Nanobody edits against a Flavobacteriales DUF4251 protein

The target was a DUF4251 domain-containing protein from Flavobacteriales: MKFYITILLVTCAIFFSKLQAQQKDLSQEMLVKFQISDGTFNGVDITPTLIEQNAYLVIYQTIGSKTLYMANFWNKNNTQSYGKIYAMEKEHIVASDENYEADLFHFQWSYSNTYDTKKGTAKVELLKVYKPQGVYFKMTIIPEDLDVLVYRGFMEGSLDLTIYDRKN

The starting nanobody, numbered sequentially along its chain, was: QVQLVESGGGLVQPGGSLRLSCAASRSLLDFDVVGWYRQAPGKERESVASHTSSGSIYYADSVKGRFTISRDNAKNTVYLQMNSLKPEDTAVYYCTTSKIPPLSRSWGQGTQVTVSS

The two are predicted to dock like this:
């Protein structure tokens, strides 16, 4: 009697563990796409390079996980950087005669470069602006205290604090 | 991945000029941005000037009109012409290259510039 109960519990735990591992290997879901129209690096205009590279960003998550990831693609050189988003804060900006309605996000980005295997952390500020013709953005990425990467363009999809665990 | 060797630093009187050179071990066209940073004693390292492969140039406000960045792609060399030098320009000057996104940076070893009577 005790042996059947012990064997059943161990077998169920092993099977359940394999299911969870397999589920974590499933596809990623894109939540937001950032179409980049222009940008600067430390105040230098890099817009011609961004256009040539067909540059964009995405925010995504692994199915079955609340963790958010961001990836930045520069397609023609096959250069990209990706990694975890954490410590997200949001402030809502009320529309006025002088300003559109907006959301201001601050978060940390733990990234890995595919083109040189370097890793780092960046502070990110995302301004999401609600205009009649679409949702526009300005994203400021500060990978080291000395550097400032700025992207502007428009967004497809939604970024919502209910999508991720605030305790992360 | 790239070696950067600065030269041309030294001691100069206020109002004087220096030209810094930075020799790169590979093509400058492999990088999105090349430029110069400086660090004075007890200060954080700061951007001085930057040059993109597409021709865009940036200067810090403190050096605008006095400093000129240029590059020679055939020689894999970046230059910083420094005119009307002030004691506040005293620092170690570093050549740097950057690849984006979001950052892969290489530094030279630096060259000392001292502006003093």
């Amino acid at each position: 009697m005790k042996f059947y109960i012990t064997i059943l519990l161990v077998t169920c735990a092993i099977f359940f563990s394999k299911l969870q591992a397999q589920q974590k290997d499933l596809s990623q879901e894109m939540l937001v796409k950032f179409q980049i129209s222009d940008g600067t690096f430390n105040g230098v205009d890099i817009t011609p390079t961004l256009i040539e590279q067909n540059a964009y960003l995405v925010i995504y998550q692994t199915i079955g996980s609340k963790t958010l990831y961001m990836a930045n693609f520069w397609n023609k050189n096959n250069t990209q950087s990706y990694g975890k988003i954490y410590a997200m804060e949001k402030e809502h900006i009320v529309a006025s005669d002088e300003n559109y309605e907006a959301d201001l996000f601050h978060f940390q980005w733990s990234y890995s470069n595919t083109y040189d295997t370097k890793k780092g952390t960046a502070k990110v500020e995302l301004l999401k602006v609600y205009k009649p013709q679409g949702v526009y953005f300005k994203m400021t990425i500060i990978p080291e205290d000395l550097d400032v990467l700025v992207y502007r363009g428009f967004m497809e999809g939604s970024l919502d604090l209910t999508i991720y665990d605030r305790k992360n | 991945q790239v070696q950067l060797v600065e030269s041309g630093g030294g001691l100069v009187q206020p109002g004087g000029s220096l030209r810094l050179s930075c020799a790169a071990s590979r093509s400058l066209l492999d990088f999105d941005v090349v430029g110069w940073y400086r660090q004075a004693p007890g200060k954080e390292r700061e951007s001085v000037a930057s040059h993109t492969s597409s021709g865009s140039i940036y200067y810090a406000d403190s050096v605008k009109g006095r400093f000129t960045i240029s590059r020679d792609n055939a020689k894999n060399t970046v230059y910083l012409q420094m005119n009307s030098l002030k004691p506040e320009d005293t620092a170690v000057y570093y050549c740097t290259t950057s690849k984006i996104p979001p950052l892969s940076r290489s530094w030279g070893q630096g060259t000392q510039v001292t502006v003093s009577s």

All structures and binding effects here, however plausible, were computed rather than measured.

The first candidate changed the nanobody's serine 56 to isoleucine and tyrosine 58 to aspartate in CDR2, and isoleucine 100 to phenylalanine in CDR3. On the target, Ser56 had hydrogen-bonded to the Asp45 backbone, Tyr58 had touched Val44, and Ile100 had met Phe41, Trp74 and Leu149. The modelled interface improved, making this the current lead. Ile56 lay against the target's Asp45 and Pro48, Asp58 kept Val44, and Phe100 kept both aromatic partners while adding a backbone bond to Thr79. Better nonpolar contact may have helped.

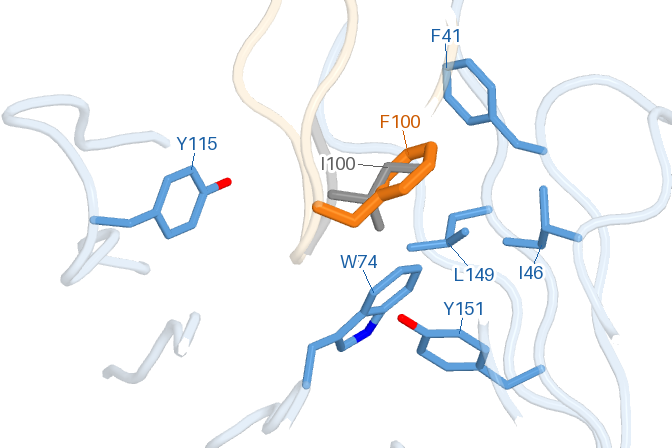
Isoleucine 100 to phenylalanine near Phe41 and Trp74, with the old side chain gray, the new orange and target residues blue. The close-ups each come from a single predicted structure, whose polar contacts are dashed; the discussion ignores those that don't recur across predictions.

Next came four CDR3 edits: serine 98 to glycine, phenylalanine 100 to tyrosine, proline 102 to tyrosine and arginine 105 to glutamine. The originals had touched, respectively, the target's Phe41; Phe41 and Trp74; Trp109 and Tyr111; and Lys118 and Asp147. A large predicted loss followed, with no reliable placement on the target. Glutamine could not reproduce arginine's salt bridge to Asp147, one possible cause.

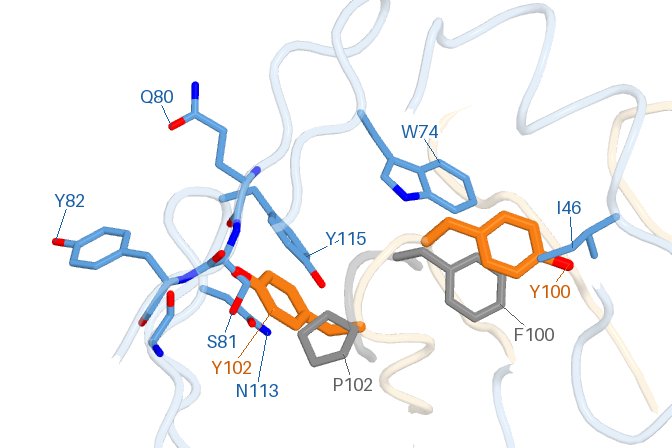
Phenylalanine 100 to tyrosine and proline 102 to tyrosine, overlaid on the earlier pose near the target's Trp74 and Tyr115.

The third candidate took threonine 52 to isoleucine, lysine 99 to isoleucine and proline 101 to glycine. Thr52 had grazed the target's Val44, Lys99 and Pro101 had made backbone bonds to Tyr115, and Pro101 had also rested on Asn72 and Trp74. It was predicted to bind far more weakly, and its position was uncertain. Glycine may have loosened the loop and left little to cover Trp74.

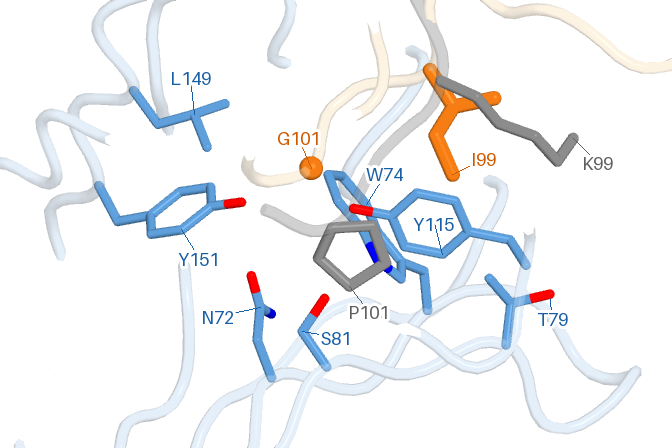
Proline 101 to glycine and lysine 99 to isoleucine near the target's Trp74 and Tyr115.

Another candidate combined threonine 52 to leucine, serine 98 to isoleucine, phenylalanine 100 to leucine and leucine 103 to tyrosine. Thr52 had skimmed the target's Val44, the other three had shared Phe41, and Leu103 had also reached Pro143, Glu144 and Asp147. The combination was predicted to be advantageous and became the current lead. Leu52 now pressed on Val44, Ile98 and Leu100 held Phe41, and Tyr103 added hydrogen bonds to Glu144 and Asp147. Tyrosine plausibly suited this partly greasy, partly acidic patch, though no edit was tested alone.

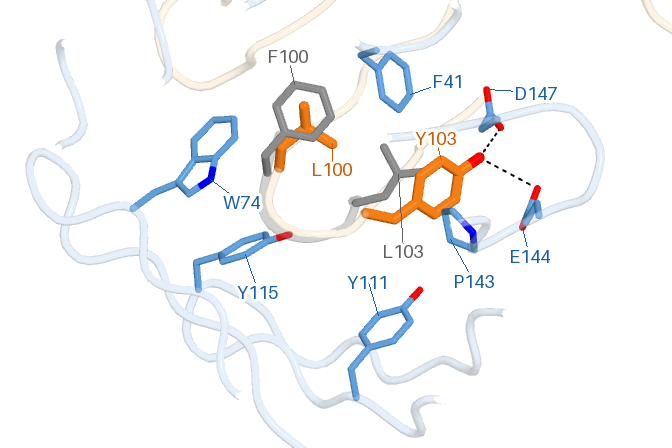
Leucine 103 to tyrosine and phenylalanine 100 to leucine near the target's Phe41, Glu144 and Asp147.

That lead then received serine 53 to methionine, aspartate 58 to glutamate, leucine 100 to arginine and tyrosine 103 to tryptophan. Ser53 had brushed the target's Thr49 and Asp58 had touched Val44, while Leu100 and Tyr103 shared Phe41. The modelled interface deteriorated sharply, leaving no dependable arrangement. Arginine may have brought charge into a hydrophobic patch, and tryptophan lacked tyrosine's hydroxyl.

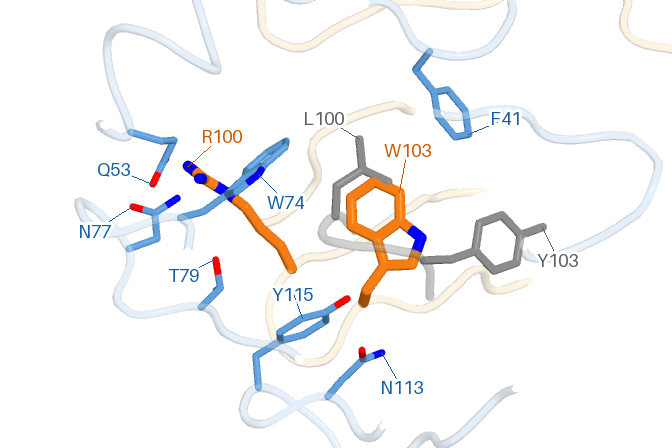
Tyrosine 103 to tryptophan and leucine 100 to arginine, superimposed on the earlier pose near the target's Phe41 and Trp74.

The sixth candidate changed isoleucine 56 to serine, and lysine 99, proline 101 and serine 104 each to arginine. Ile56 had lightly touched the target's Asp45, the other three had contacted Tyr115, and Ser104 had hydrogen-bonded to Asp116 and Lys118. This was predicted to be very damaging, and no convincing complex emerged. Clustered arginines near the target's Lys118 may have been too bulky and too positive.

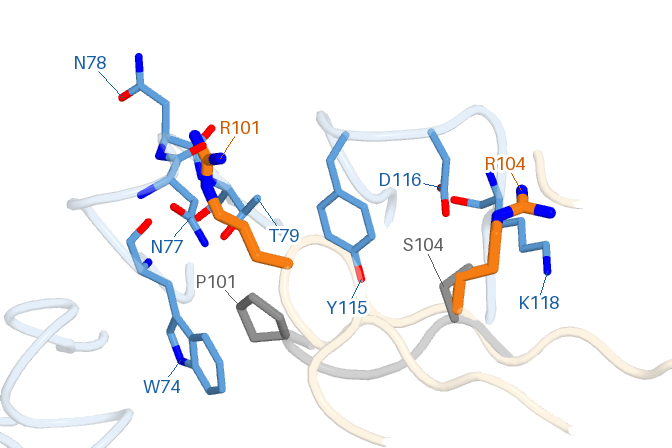
Proline 101 to arginine and serine 104 to arginine, placed on the earlier pose near the target's Trp74, Asp116 and Lys118.

Proline 101 to arginine and serine 104 to arginine returned alongside serine 54 to valine and proline 102 to serine. Ser54 had grazed the target's Thr49, and Pro102 had lain against Ser81, Trp109 and Tyr111. The predicted loss was large, and the contacts could not be assigned. The two recurring arginines were reasonable suspects.

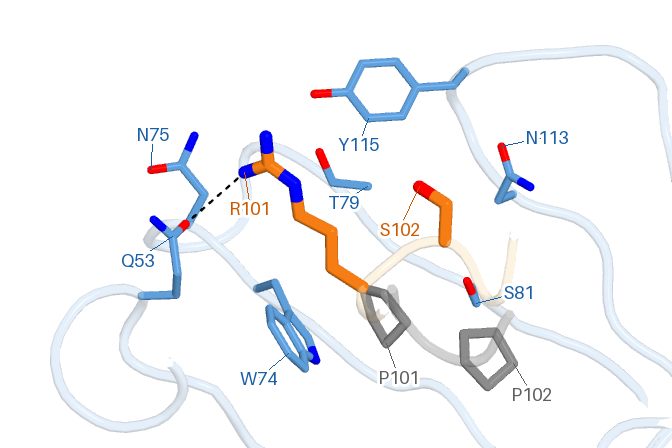
Proline 101 to arginine and proline 102 to serine near the target's Trp74, Ser81 and Tyr115.

The next candidate carried leucine 52 to valine, lysine 99 to phenylalanine, proline 101 to leucine and tyrosine 103 to isoleucine. These positions had engaged the target's Val44, Tyr115, Trp74 and acidic Glu144 and Asp147, respectively. It was predicted to bind much more weakly. Leu101 gained contacts, but Val52 only skimmed Val44, Phe99 lost the backbone bond to Tyr115, and Ile103 lost tyrosine's hydrogen bonds. Extra packing apparently did not compensate.

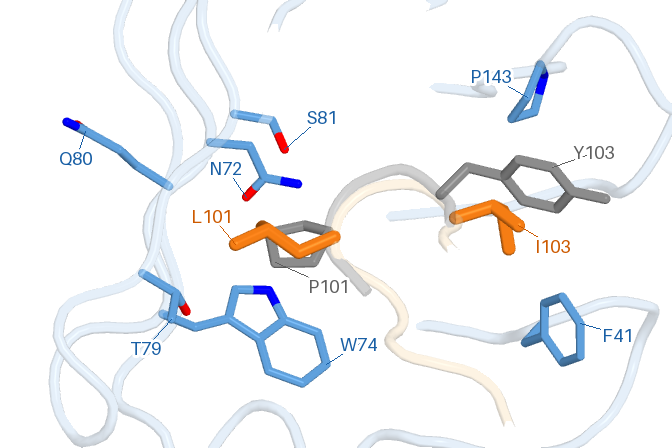
Proline 101 to leucine and tyrosine 103 to isoleucine near the target's Phe41, Trp74 and Pro143.

Then came leucine 52 to serine, lysine 99 to leucine, proline 101 to glutamine and serine 104 to asparagine, at positions touching the target's Val44, Tyr115, Trp74 and Asp116 in turn. The modelled interface deteriorated badly, with no trustworthy binding position. Polar replacements at 52 and 101 may have matched their nonpolar partners poorly.

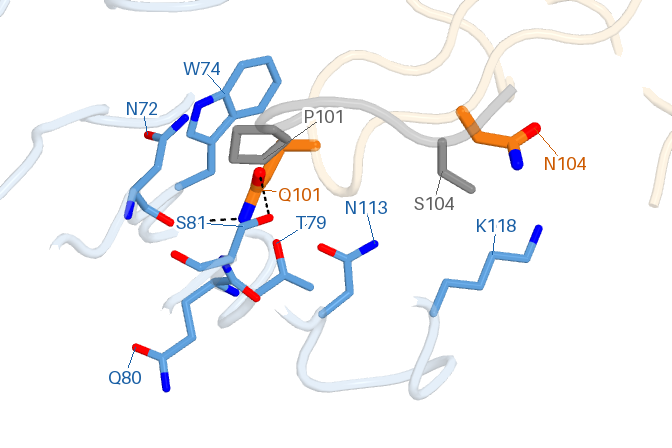
Proline 101 to glutamine and serine 104 to asparagine near the target's Trp74 and Lys118.

The tenth candidate changed aspartate 32 to asparagine in CDR1 and leucine 100 to valine. Asp32 had only brushed the target's Thr49 and Trp74, whereas Leu100 had rested on Phe41 and Trp74. The result was a large predicted loss. Val100 kept both partners, and although the binder's Asp58 left Val44, the contacts did not explain so large an effect.

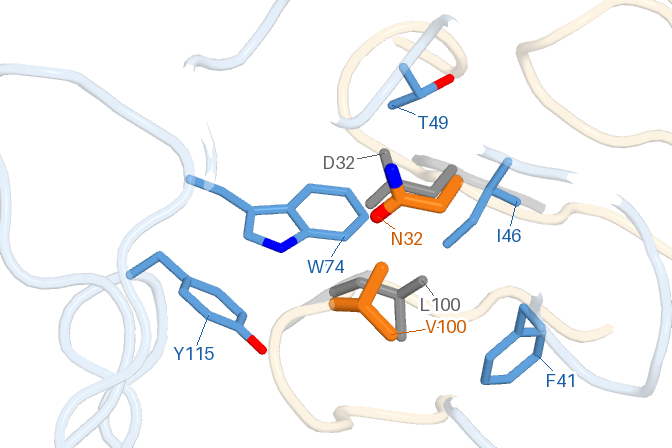
Leucine 100 to valine and aspartate 32 to asparagine near the target's Phe41, Thr49 and Trp74.

Tyrosine 103 to alanine was then paired with arginine 105 to glycine. Both originals had bonded to the target's Asp147, through a hydrogen bond and a salt bridge. The pair was predicted to be severely damaging, and the nanobody could not be placed with confidence. Removing both side chains probably stripped away an anchor.

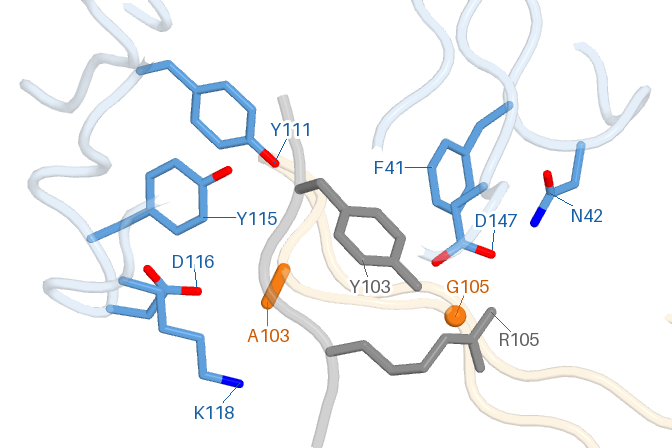
Tyrosine 103 to alanine and arginine 105 to glycine near the target's Phe41, Lys118 and Asp147.

A related candidate joined tyrosine 103 to alanine with serine 54 to isoleucine, arginine 105 to proline and serine 106 to asparagine. Besides those Asp147 bonds, the originals had supplied Ser54's light touch on the target's Thr49 and Ser106's hydrogen bond to Lys118. Far weaker binding was predicted, without a credible complex. The same missing anchor was a likely reason.

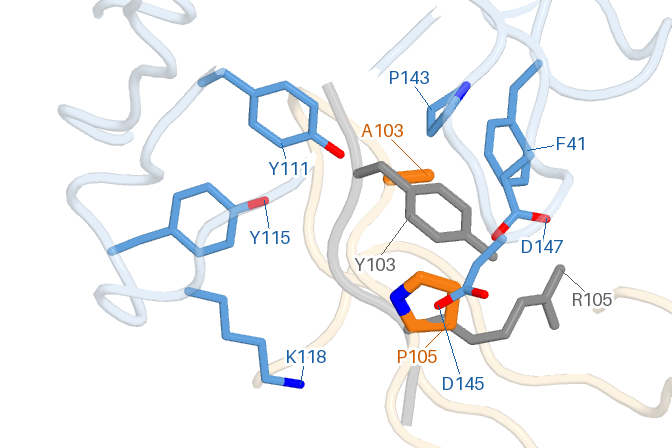
Tyrosine 103 to alanine and arginine 105 to proline near the target's Pro143 and Asp147.

Isoleucine 98 to phenylalanine and proline 101 to leucine followed. Ile98 had leaned on the target's Phe41, and Pro101 on Asn72, Trp74 and Thr79. The modelled interface deteriorated greatly, and the placement was unresolved. Both replacements were nonpolar, so shape may have mattered more than greasiness.

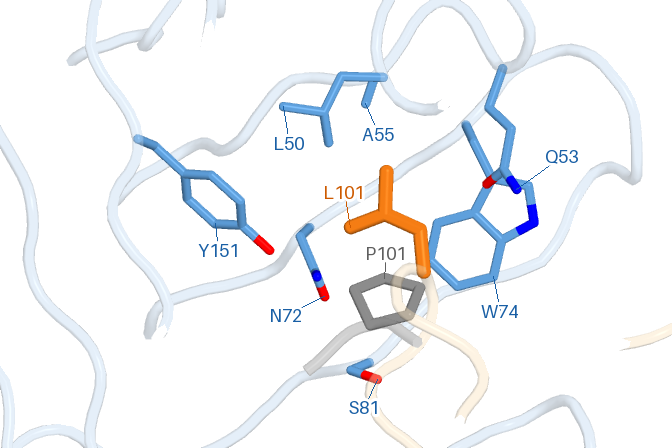
Proline 101 to leucine near the target's Asn72, Trp74 and Tyr151.

The fourteenth candidate changed proline 101 to methionine and proline 102 to serine. The first proline had covered the target's Asn72, Trp74 and Thr79, the second Ser81, Trp109 and Tyr111. This brought a predicted gain and became the current lead. The nanobody shifted: Met101 reached the target's Ala55, Trp74 and Tyr151, while Ser102 made a backbone bond to Asn113. Tyr103 left Phe41 for a pocket including Trp109, Tyr111, Ile141 and Leu149, and hydrogen-bonded to Asn72. The binder's Arg26 and Tyr37 gained bonds to Tyr115 and Asp147, respectively. Removing both prolines perhaps let the loop reseat, with flexible methionine fitting among the rings; Ser102 had not rescued the earlier candidate containing Arg101.

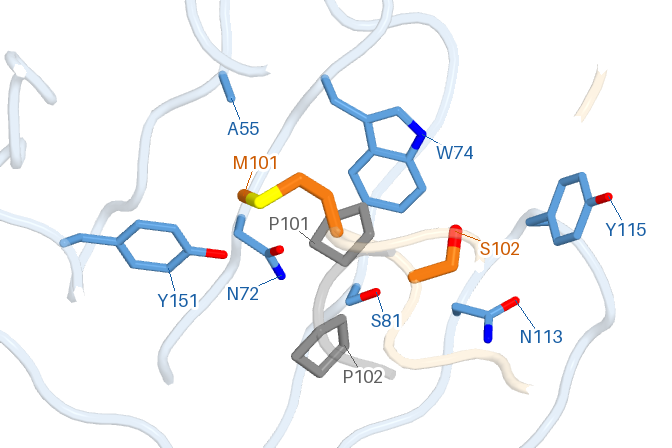
Proline 101 to methionine and proline 102 to serine near the target's Ala55, Trp74, Asn113 and Tyr151.

On this lead came serine 53 to lysine, isoleucine 98 to threonine, lysine 99 to proline and methionine 101 to glutamine. The originals had met, in order, the target's Thr49 (faintly); Phe41 and Leu146; Tyr115; and Ala55, Trp74 and Tyr151. A large predicted loss resulted. Lys53 found no stable partner, Thr98 lost Phe41, and Gln101 lost Ala55 and Tyr151, suggesting that hydrophobic contact mattered there.

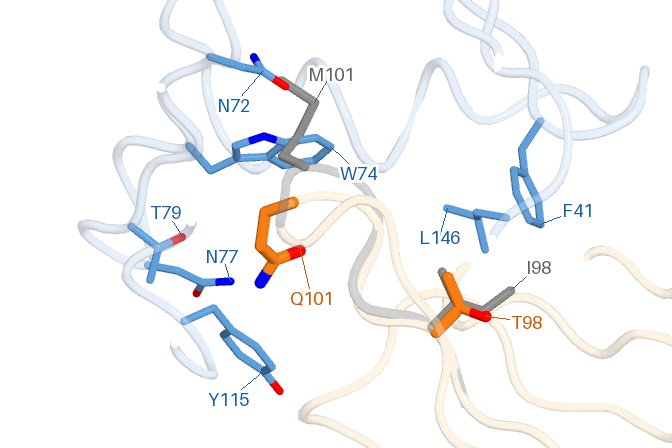
Methionine 101 to glutamine and isoleucine 98 to threonine near the target's Phe41, Trp74 and Leu146.

Isoleucine 98 to threonine reappeared with methionine 101 to arginine and arginine 105 to serine, at positions holding the target's Phe41, Trp74 and Asp147, respectively. The set was predicted to be highly damaging and gave no reliable arrangement. It probably sacrificed both nonpolar packing and the salt bridge.

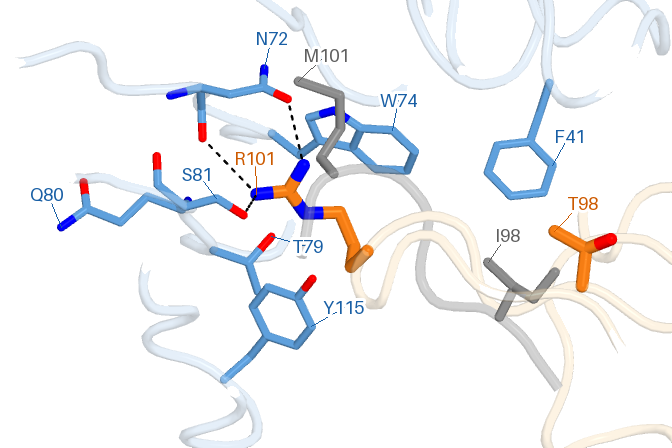
Methionine 101 to arginine and isoleucine 98 to threonine near the target's Phe41 and Trp74.

Another candidate took serine 53 to lysine, lysine 99 to arginine and tyrosine 103 to phenylalanine. Ser53 had grazed the target's Thr49, Lys99 had rested on Tyr115, and Tyr103 had occupied its pocket, bonded to Asn72. It was predicted to bind more weakly. Lys53 made no lasting contact, Arg99 kept Tyr115, and Phe103 stayed in the pocket but lost Asn72 and Ser81. The missing hydroxyl was a plausible cause, though it was not isolated.

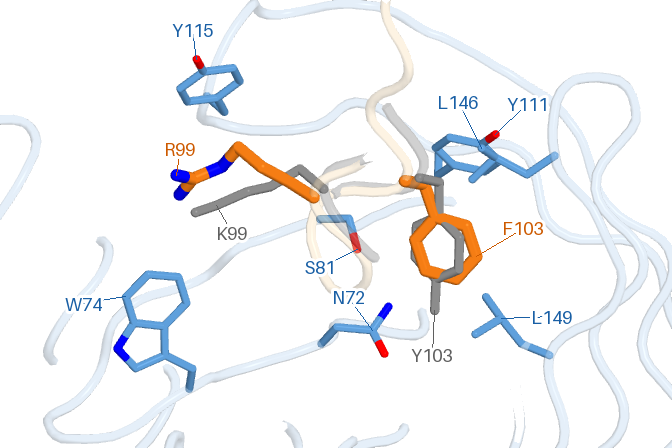
Tyrosine 103 to phenylalanine and lysine 99 to arginine near the target's Asn72, Tyr111 and Tyr115.

The best design was therefore the fourteenth candidate, which also carried the surviving edits of the first and fourth and was predicted to bind far more tightly than the start: QVQLVESGGGLVQPGGSLRLSCAASRSLLDFDVVGWYRQAPGKERESVASHLSSGIIDYADSVKGRFTISRDNAKNTVYLQMNSLKPEDTAVYYCTTIKLMSYSRSWGQGTQVTVSS

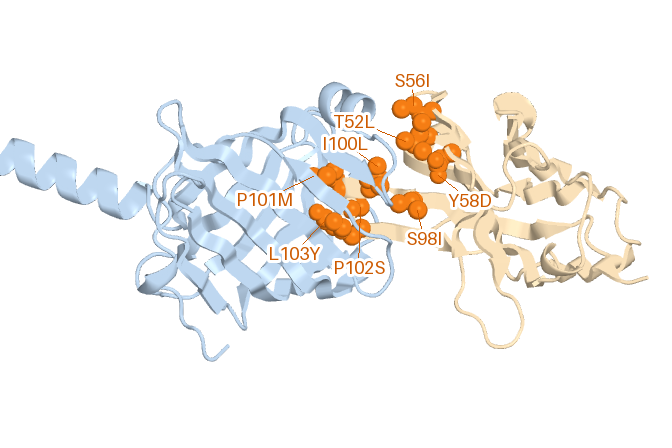
The whole final complex, with the target pale blue, the binder pale orange and side chains that differ from the start as orange spheres.

Overall, the predictions favored an interface carried by CDR3. They favored Ile98 and Leu100 against the target's Phe41, Met101 against Trp74 and Tyr151, and a small Ser102 beside Asn113. They also favored Tyr103, offering a ring for the hydrophobic pocket and a hydroxyl for polar contact, with Lys99 on the target's Tyr115, Ser104 bonded to Asp116 and Arg105 paired with Asp147. In CDR2, nonpolar Leu52 and Ile56 suited the target's stretch from Val44 to Ile46. The predictions disfavored combinations that put arginine at binder positions 100, 101 or 104, put glutamine at 101, or replaced Tyr103 or Arg105, although no edit was ever tested alone.